Student: The target is a bifunctional nuclease family protein from Actinomyces, possibly a single domain of it: MHGMSLMGVRASQEGGGLVAILVEEDGPRMVAVPVSARDALTLSSGEGTASSTWSALLTSTLHAVGAQLRGLVLDVDADGALSTGVRVVAADGGEHLVPCCPAEALILAYERRARLRASSALLRLRAVDLTGETVQEQVARLRSALDAGPGGLGP

The starting minibinder is: SNEPEWIRKYLKILKKLREELEETIEDPDTDPGKRKRAEKILKPINKVIDFIEENNGDVTLKDLVKKFGLFSAEEGLPVLAIFALV

Predicted complex (target, then binder):
């Protein structure tokens, strides 16, 4: 498992949608997670600590039964799609991984400062590596833009 | 040995790009427009190199994004443009 930090939300160049950007805490890898405009506003909001009612209710419910939110896990399912879960420790010390959608995991990490972690399989399949082969392609595009002028430096 | 391997690789990429930009700028035959573009790109590359070296390579990806921004094209260019996310 690898520690991940939510750094912000940006528009996707190709999909026309929004993505949350997660960076590896101890390495060079980044993951883009698709999010709705509504969830992006929550993840970018400076309006308050508990802007979503469902995350406050979840936290209160866990507290009432003596359970603790341990963290959030990002993984891949059998089809290679992003899967996410909430790690909970019950009052008796039992550990549970409760499936959730990616937006729920990100909102909990943002609003409750819960620890985000990603599996090695997720990072291998979905991450972009700062030192990987795609970096050489970006350097080549930058060199080409020097010759072609301002319109050649794309996002 | 304090420097993570990926930081060393990233720094090597940035320094090679810096050398190429400096050669472009110093060449008297370089078109003035190309020289101006190279100077504009060189500034953020130097800032990233300096930041990594000032910290003896003890830098995380989170540190880079915090220092240079996620969405700033000029100041974040070496981090974000190289990644070409999505």
């Amino acid at each position: 498992m690898h520690g991940m930090s939510l750094m912000g939300v940006r528009a996707s160049q190709e999909g026309g949608g929004l993505v949350a950007i997660l960076v590896e805490e101890d390495g060079p890898r980044m993951v883009a997670v698709p999010v709705s405009a509504r969830d992006a506003l929550t993840l970018s909001s400076g309006e308050g600590t508990a802007s979503s009612t469902w995350s406050a209710l979840l936290t209160s419910t866990l507290h009432a039964v003596g359970a603790q939110l341990r963290g959030l896990v990002l993984d891949v399912d059998a089809d290679g799609a992003l899967s996410t879960g909430v790690r909970v420790v019950a009052a008796d010390g039992g550990e549970h991984l409760v499936p959730c959608c990616p937006a729920e995991a990100l909102i909990l990490a943002y609003e409750r400062r819960a620890r985000l972690r990603a599996s090695s399989a997720l990072l291998r399949l979905r991450a972009v590596d700062l030192t990987g082969e795609t970096v050489q392609e970006q350097v080549a595009r930058l060199r080409s833009a020097l010759d072609a002028g301002p319109g050649g430096l794309g996002p | 040995s304090n420097e993570p391997e990926w930081i060393r690789k990233y720094l090597k990429i940035l320094k090679k790009l810096r050398e190429e930009l400096e050669e472009t700028i110093e060449d008297p035959d370089t078109d003035p427009g190309k020289r101006k573009r190279a100077e504009k790109i060189l500034k953020p590359i130097n800032k990233v190199i300096d930041f990594i070296e000032e910290n003896n390579g003890d830098v995380t990806l989170k540190d880079l994004v915090k220092k240079f921004g996620l969405f700033s094209a000029e100041e974040g260019l070496p981090v974000l443009a190289i990644f070409a996310l999505v």

All structures and outcomes here are model predictions, untested by experiment.

What happens with Trp6Ile and Leu61Tyr together in the binder?

Tutor: That design is a far poorer predicted binder. Originally, Trp6 in helix 1 rests on the target's Gly27, Pro28, Leu130 and Thr131, while Leu61 in helix 3 meets target Val23, Pro28, Arg29, Met30 and Leu130. The variant has no reliable placement. Shrinking one side chain and enlarging its neighbor may spoil a shared fit, but neither swap can be singled out.

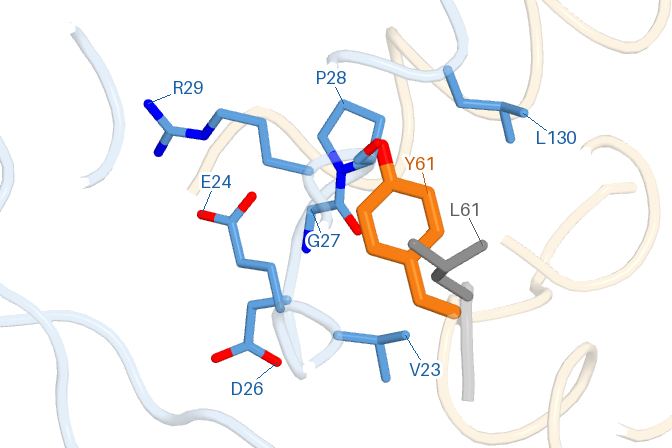
Leu61Tyr near target Val23, Pro28, Arg29 and Leu130, with the variant overlaid on the earlier pose (old side chain gray, new orange, target blue). The close-ups each come from a single predicted structure, whose polar contacts are dashed; the discussion ignores those that don't recur across predictions.

Student: What about Arg37Val in helix 2?

Tutor: Predicted binding is essentially unchanged. Arg37 touches the target's Leu146 and Gly149 and hydrogen-bonds to the Leu146 backbone. Valine keeps only the nonpolar contact with Leu146, suggesting that the hydrogen bond adds little. The starting sequence remains the working design.

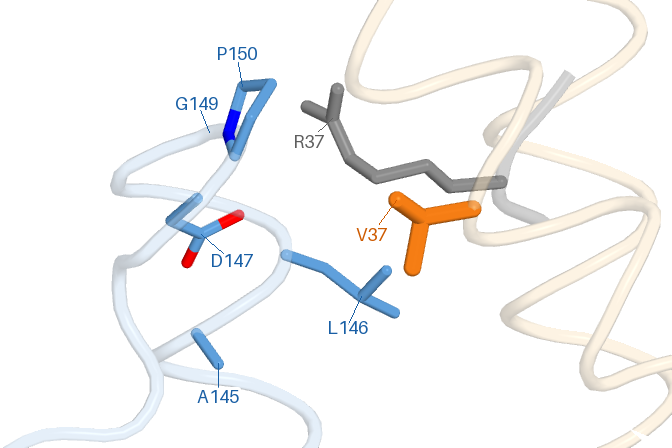
Arg37Val beside target Leu146, Gly149 and Pro150.

Student: And Lys62Pro, near the start of helix 3?

Tutor: It is predicted to bind much more tightly. Lysine touches the target's Met7, whereas proline also reaches Val23 and Glu25. Proline often suits a helix's first turn, and its compact ring may let the surfaces sit closer. Binder helix 1 also gains contacts with target Val135 and Gln138, though a few others fade. This becomes the working design.

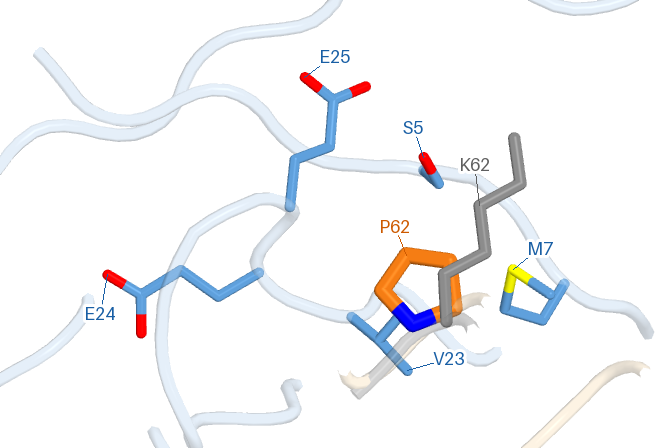
Lys62Pro beside target Met7, Val23 and Glu25.

Student: With that proline in place, what does Trp6Tyr do?

Tutor: The calculation strongly disfavors it. Tyrosine keeps tryptophan's contacts with target Gly27 and Pro28 and adds Leu130, but the binder shifts, and helix 1 loses its new contacts with Val135 and Gln138. Tryptophan's broader ring may be what seats this helix.

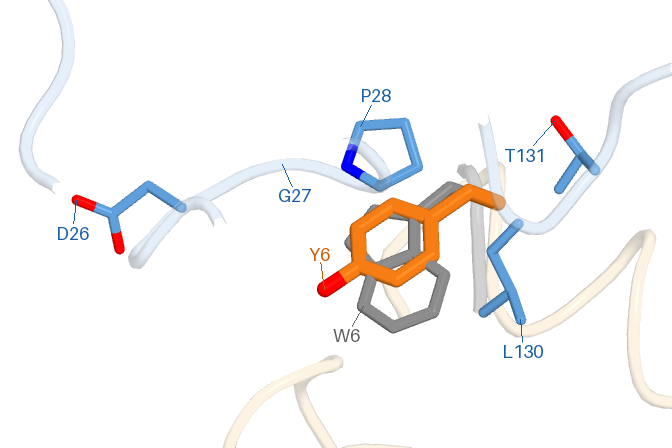
Trp6Tyr beside target Gly27, Pro28 and Leu130.

Student: How does Pro62Arg fare?

Tutor: Expect a much weaker binder. Like the original lysine, arginine touches target Met7 without holding Val23 or Glu25. The pose moves, and the same helix 1 contacts disappear. Although a positive charge near Glu25 looks attractive, a small rigid ring seems to fit better than a long flexible chain.

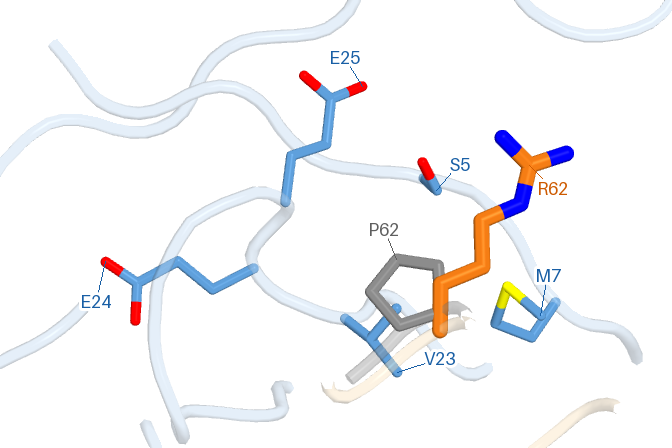
Pro62Arg near target Met7, Val23 and Glu25.

Student: What about Pro62Lys together with Leu70Pro?

Tutor: The pair is predicted to diminish binding sharply. Lys62 meets target Ser5 and Met7 but gives up Val23 and Glu25. In the binder's loop after helix 3, Leu70 lies against target Met7, Gly8, Arg10 and Ile21, while proline only grazes Arg10. The binder shifts as well. Since lysine at 62 is already the poorer choice, the cost of Leu70Pro itself is unclear.

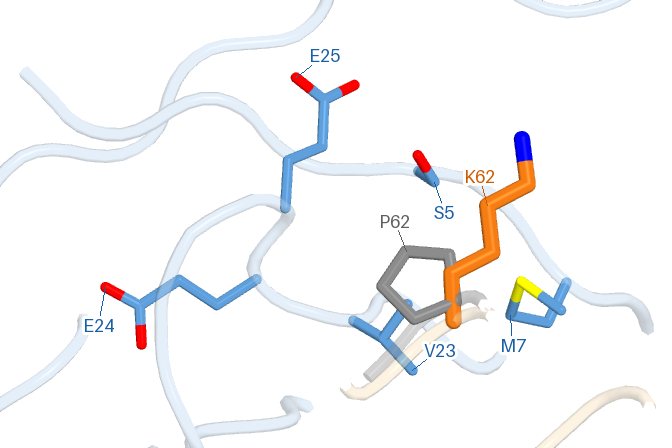
Pro62Lys near target Ser5, Met7, Val23 and Glu25.

Student: And Phe83Met with Leu85Val, in the binder's tail?

Tutor: This design is a better predicted binder. Phe83 only skims target Val128, and Leu85 only skims Gln13. Now Met83 lies against target Arg10, and Val85 nestles against Ala32 and Val128. The binder's Lys12, Glu75 and Leu77 also gain contacts, with target Val135, Ala145 and Arg141 respectively. A flexible methionine and a shorter valine may help the tail settle, though their contributions cannot be separated. Both join Pro62 in the working design.

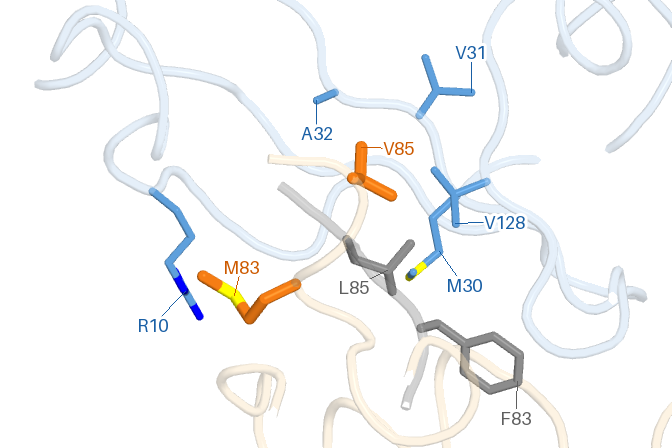
Phe83Met and Leu85Val near target Arg10, Ala32 and Val128, with the old binder overlaid on the new pose.

Student: What does Leu77Ala do in the long loop?

Tutor: It is predicted to bind more weakly. Leucine rests against Arg141 and Leu142 on a target helix, whereas alanine makes no lasting contact. The nearby contact between binder Glu75 and target Ala145 goes too. The loop probably needs leucine's nonpolar reach to hold that helix.

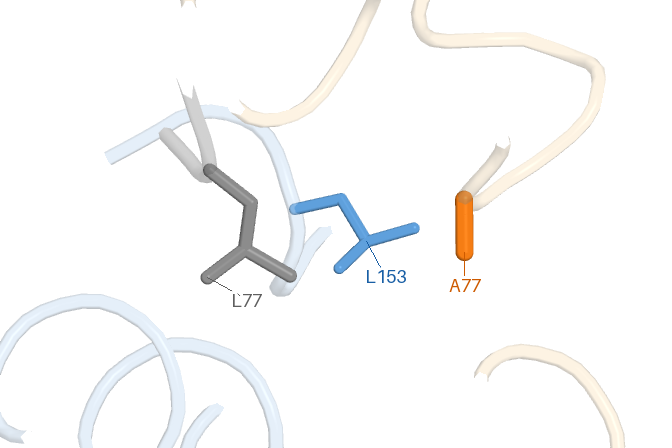
Leu77Ala with target Leu153, the old binder overlaid on the new pose.

Student: How about Leu70Glu and Ala81Phe together?

Tutor: They are heavily disfavored by the calculation. Glutamate loses leucine's hold on target Arg10 and Ile21. Ala81 lightly brushes target Met30 and Leu130, and phenylalanine merely brushes Leu130, Val135 and Val139. The pose changes, costing helix 1 contacts with Val135 and Gln138. Either the charge or the added bulk could be responsible.

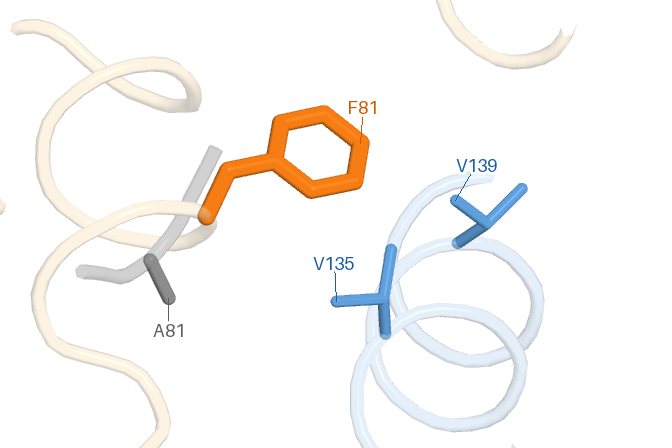
Ala81Phe near target Val135 and Val139, in the design also carrying Leu70Glu.

Student: And Ala81Phe alone?

Tutor: That too is a much poorer predicted binder. The ring reaches target Gln138, but binder Ile82 loses target Met30, and binder Glu75 loses Ala145. The bulk probably disturbs how the loop lies. This swap suffices for a large drop, so the previous design cannot tell us what Leu70Glu costs.

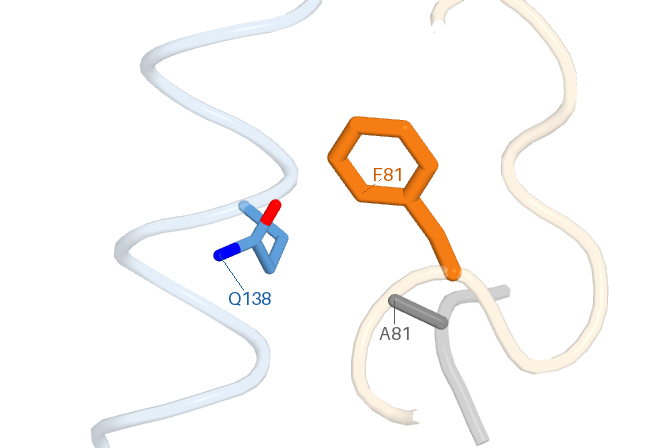
Ala81Phe beside target Gln138.

Student: What happens with Glu20Lys plus Glu74Asp?

Tutor: The design is expected to be a far weaker binder. Glu20 in helix 1 touches target Val139 and Leu142 and forms a salt bridge with Arg143. Lysine keeps only Val139, and the binder moves. Neither acid at loop position 74 holds the target steadily. Putting a positive charge near Arg143 is the likelier cause, although the swaps are not tried separately.

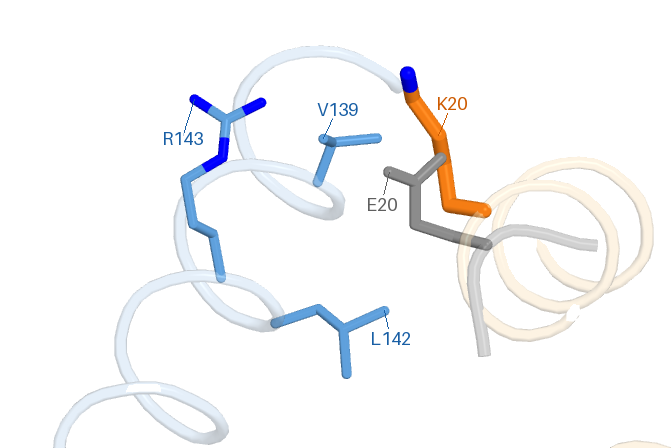
Glu20Lys near target Val139, Leu142 and Arg143.

Student: What about Val79Phe?

Tutor: The swap is predicted to diminish binding. Valine sits against target Gln138, but phenylalanine finds no stable partner. The surrounding binder loop also loses contacts with target Leu130, Arg141 and Ala145, suggesting that the larger ring is hard to accommodate.

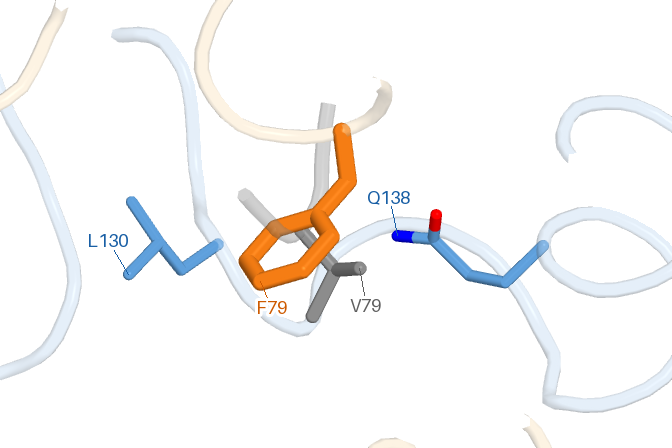
Val79Phe near target Leu130 and Gln138.

Student: Then Val85Ala?

Tutor: It is predicted to bind far more weakly. Alanine abandons target Ala32 and Val128 and only grazes Gln138. The pose shifts, and helix 1 loses contacts with Val135 and Gln138. Valine's branched side chain seems to anchor the tail in a way a lone methyl group cannot.

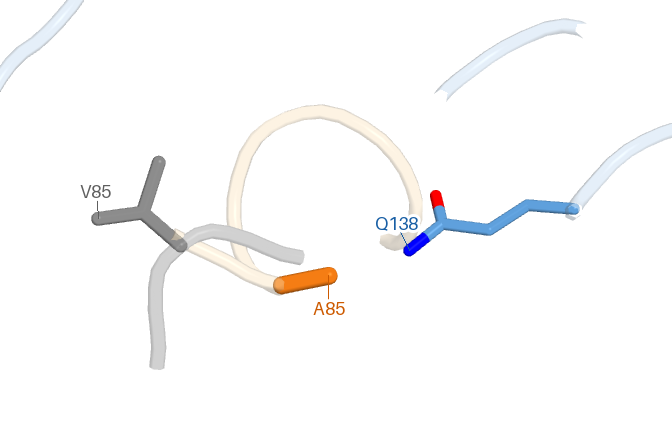
Val85Ala near target Gln138, with the old binder overlaid on the new pose.

Student: How does Thr60Tyr do, just before helix 3?

Tutor: The calculation disfavors it by a wide margin. Threonine is only lightly in touch with target Glu25, and tyrosine with Glu25 and Asp26, so the local contacts explain little. Yet the binder shifts, loosening helix 1 from target Val135 and Gln138. Threonine often caps the start of a helix, and losing that role is one possible reason.

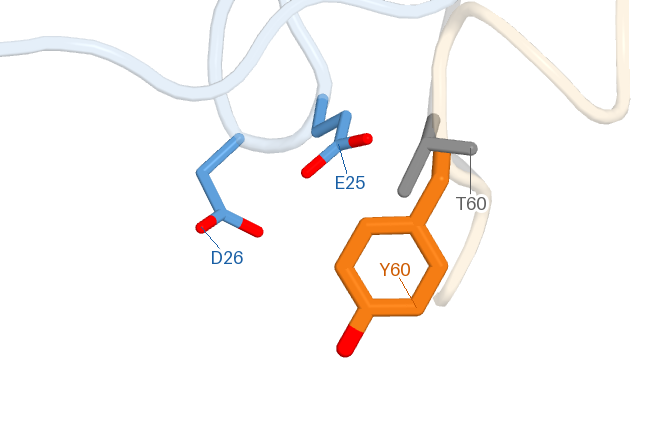
Thr60Tyr near target Glu25 and Asp26.

Student: And Tyr10Phe in helix 1?

Tutor: It is about as good a predicted binder as the working design. Both rings lie against target Leu130 and Thr131, so the hydroxyl appears dispensable. The working design keeps its tyrosine.

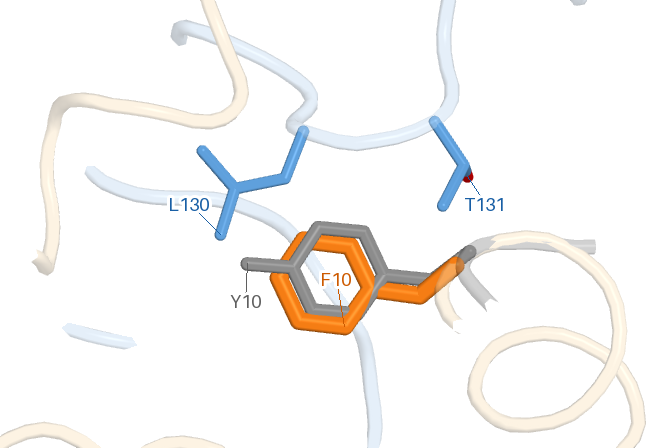
Tyr10Phe beside target Leu130 and Thr131.

Student: What does Leu61Lys do?

Tutor: It is expected to be a much weaker binder. Leucine fits against target Val23, Pro28 and Arg29, while the lysine variant has no dependable pose. A positive charge probably suits neither this largely nonpolar patch nor the neighboring arginine.

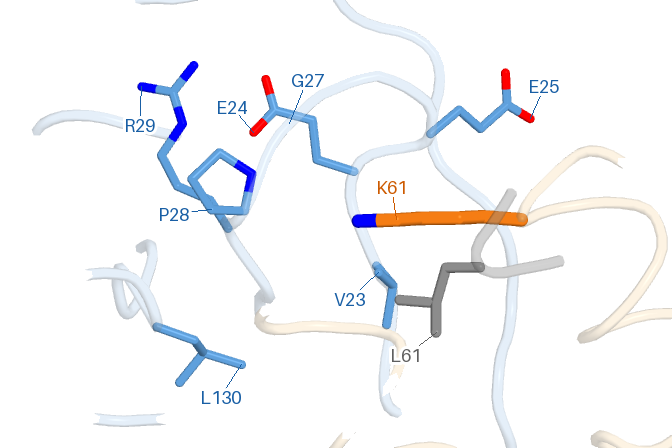
Leu61Lys near target Val23, Pro28 and Arg29.

Student: Which design comes out best overall?

Tutor: The one carrying Lys62Pro, Phe83Met and Leu85Val, which is predicted to bind far more tightly than the start: SNEPEWIRKYLKILKKLREELEETIEDPDTDPGKRKRAEKILKPINKVIDFIEENNGDVTLPDLVKKFGLFSAEEGLPVLAIMAVV

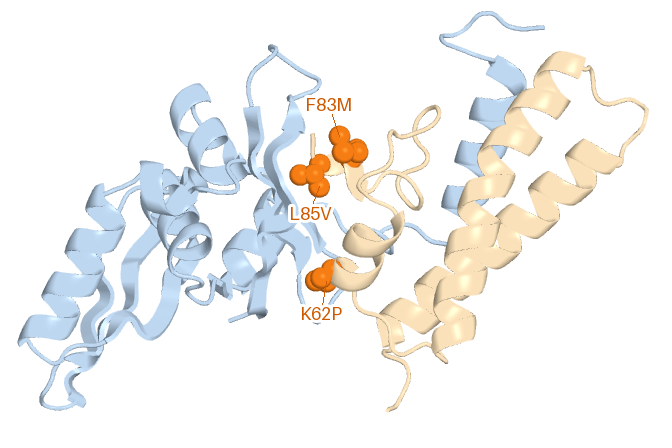
The final complex, with the target pale blue, the binder pale orange and the side chains changed from the start as orange spheres.

Student: So what does this target want from a binder?

Tutor: The predictions favor close, mostly nonpolar fits on two surfaces. On the target's strands and adjoining loops, they favor binder Trp6 over Gly27 and Pro28, Leu61 against Val23 and Pro28, and a compact Pro62 by Met7 and Val23. Binder Val85 suits target Ala32 and Val128, with Met83 at Arg10, though methionine's own share is unknown. Leu70 lies on target Ile21 but is only changed alongside other swaps.

Along the target helix from Val135 to Asp147, the modelled interface rests on binder Ile13, Leu17 and Leu21, with Leu77 and Val79 from the loop. Binder Glu20 supplies a negative charge for target Arg143 and is probably worth keeping. Position 10 accepts tyrosine or phenylalanine, and 37 accepts arginine or valine.

The calculations argue against tyrosine at 6, lysine at 61, long basic side chains at 62, trimming 77 or 85 to alanine, and bulky aromatic rings at 60, 79 or 81. A new local contact does little good when the rest of the binder slips out of place.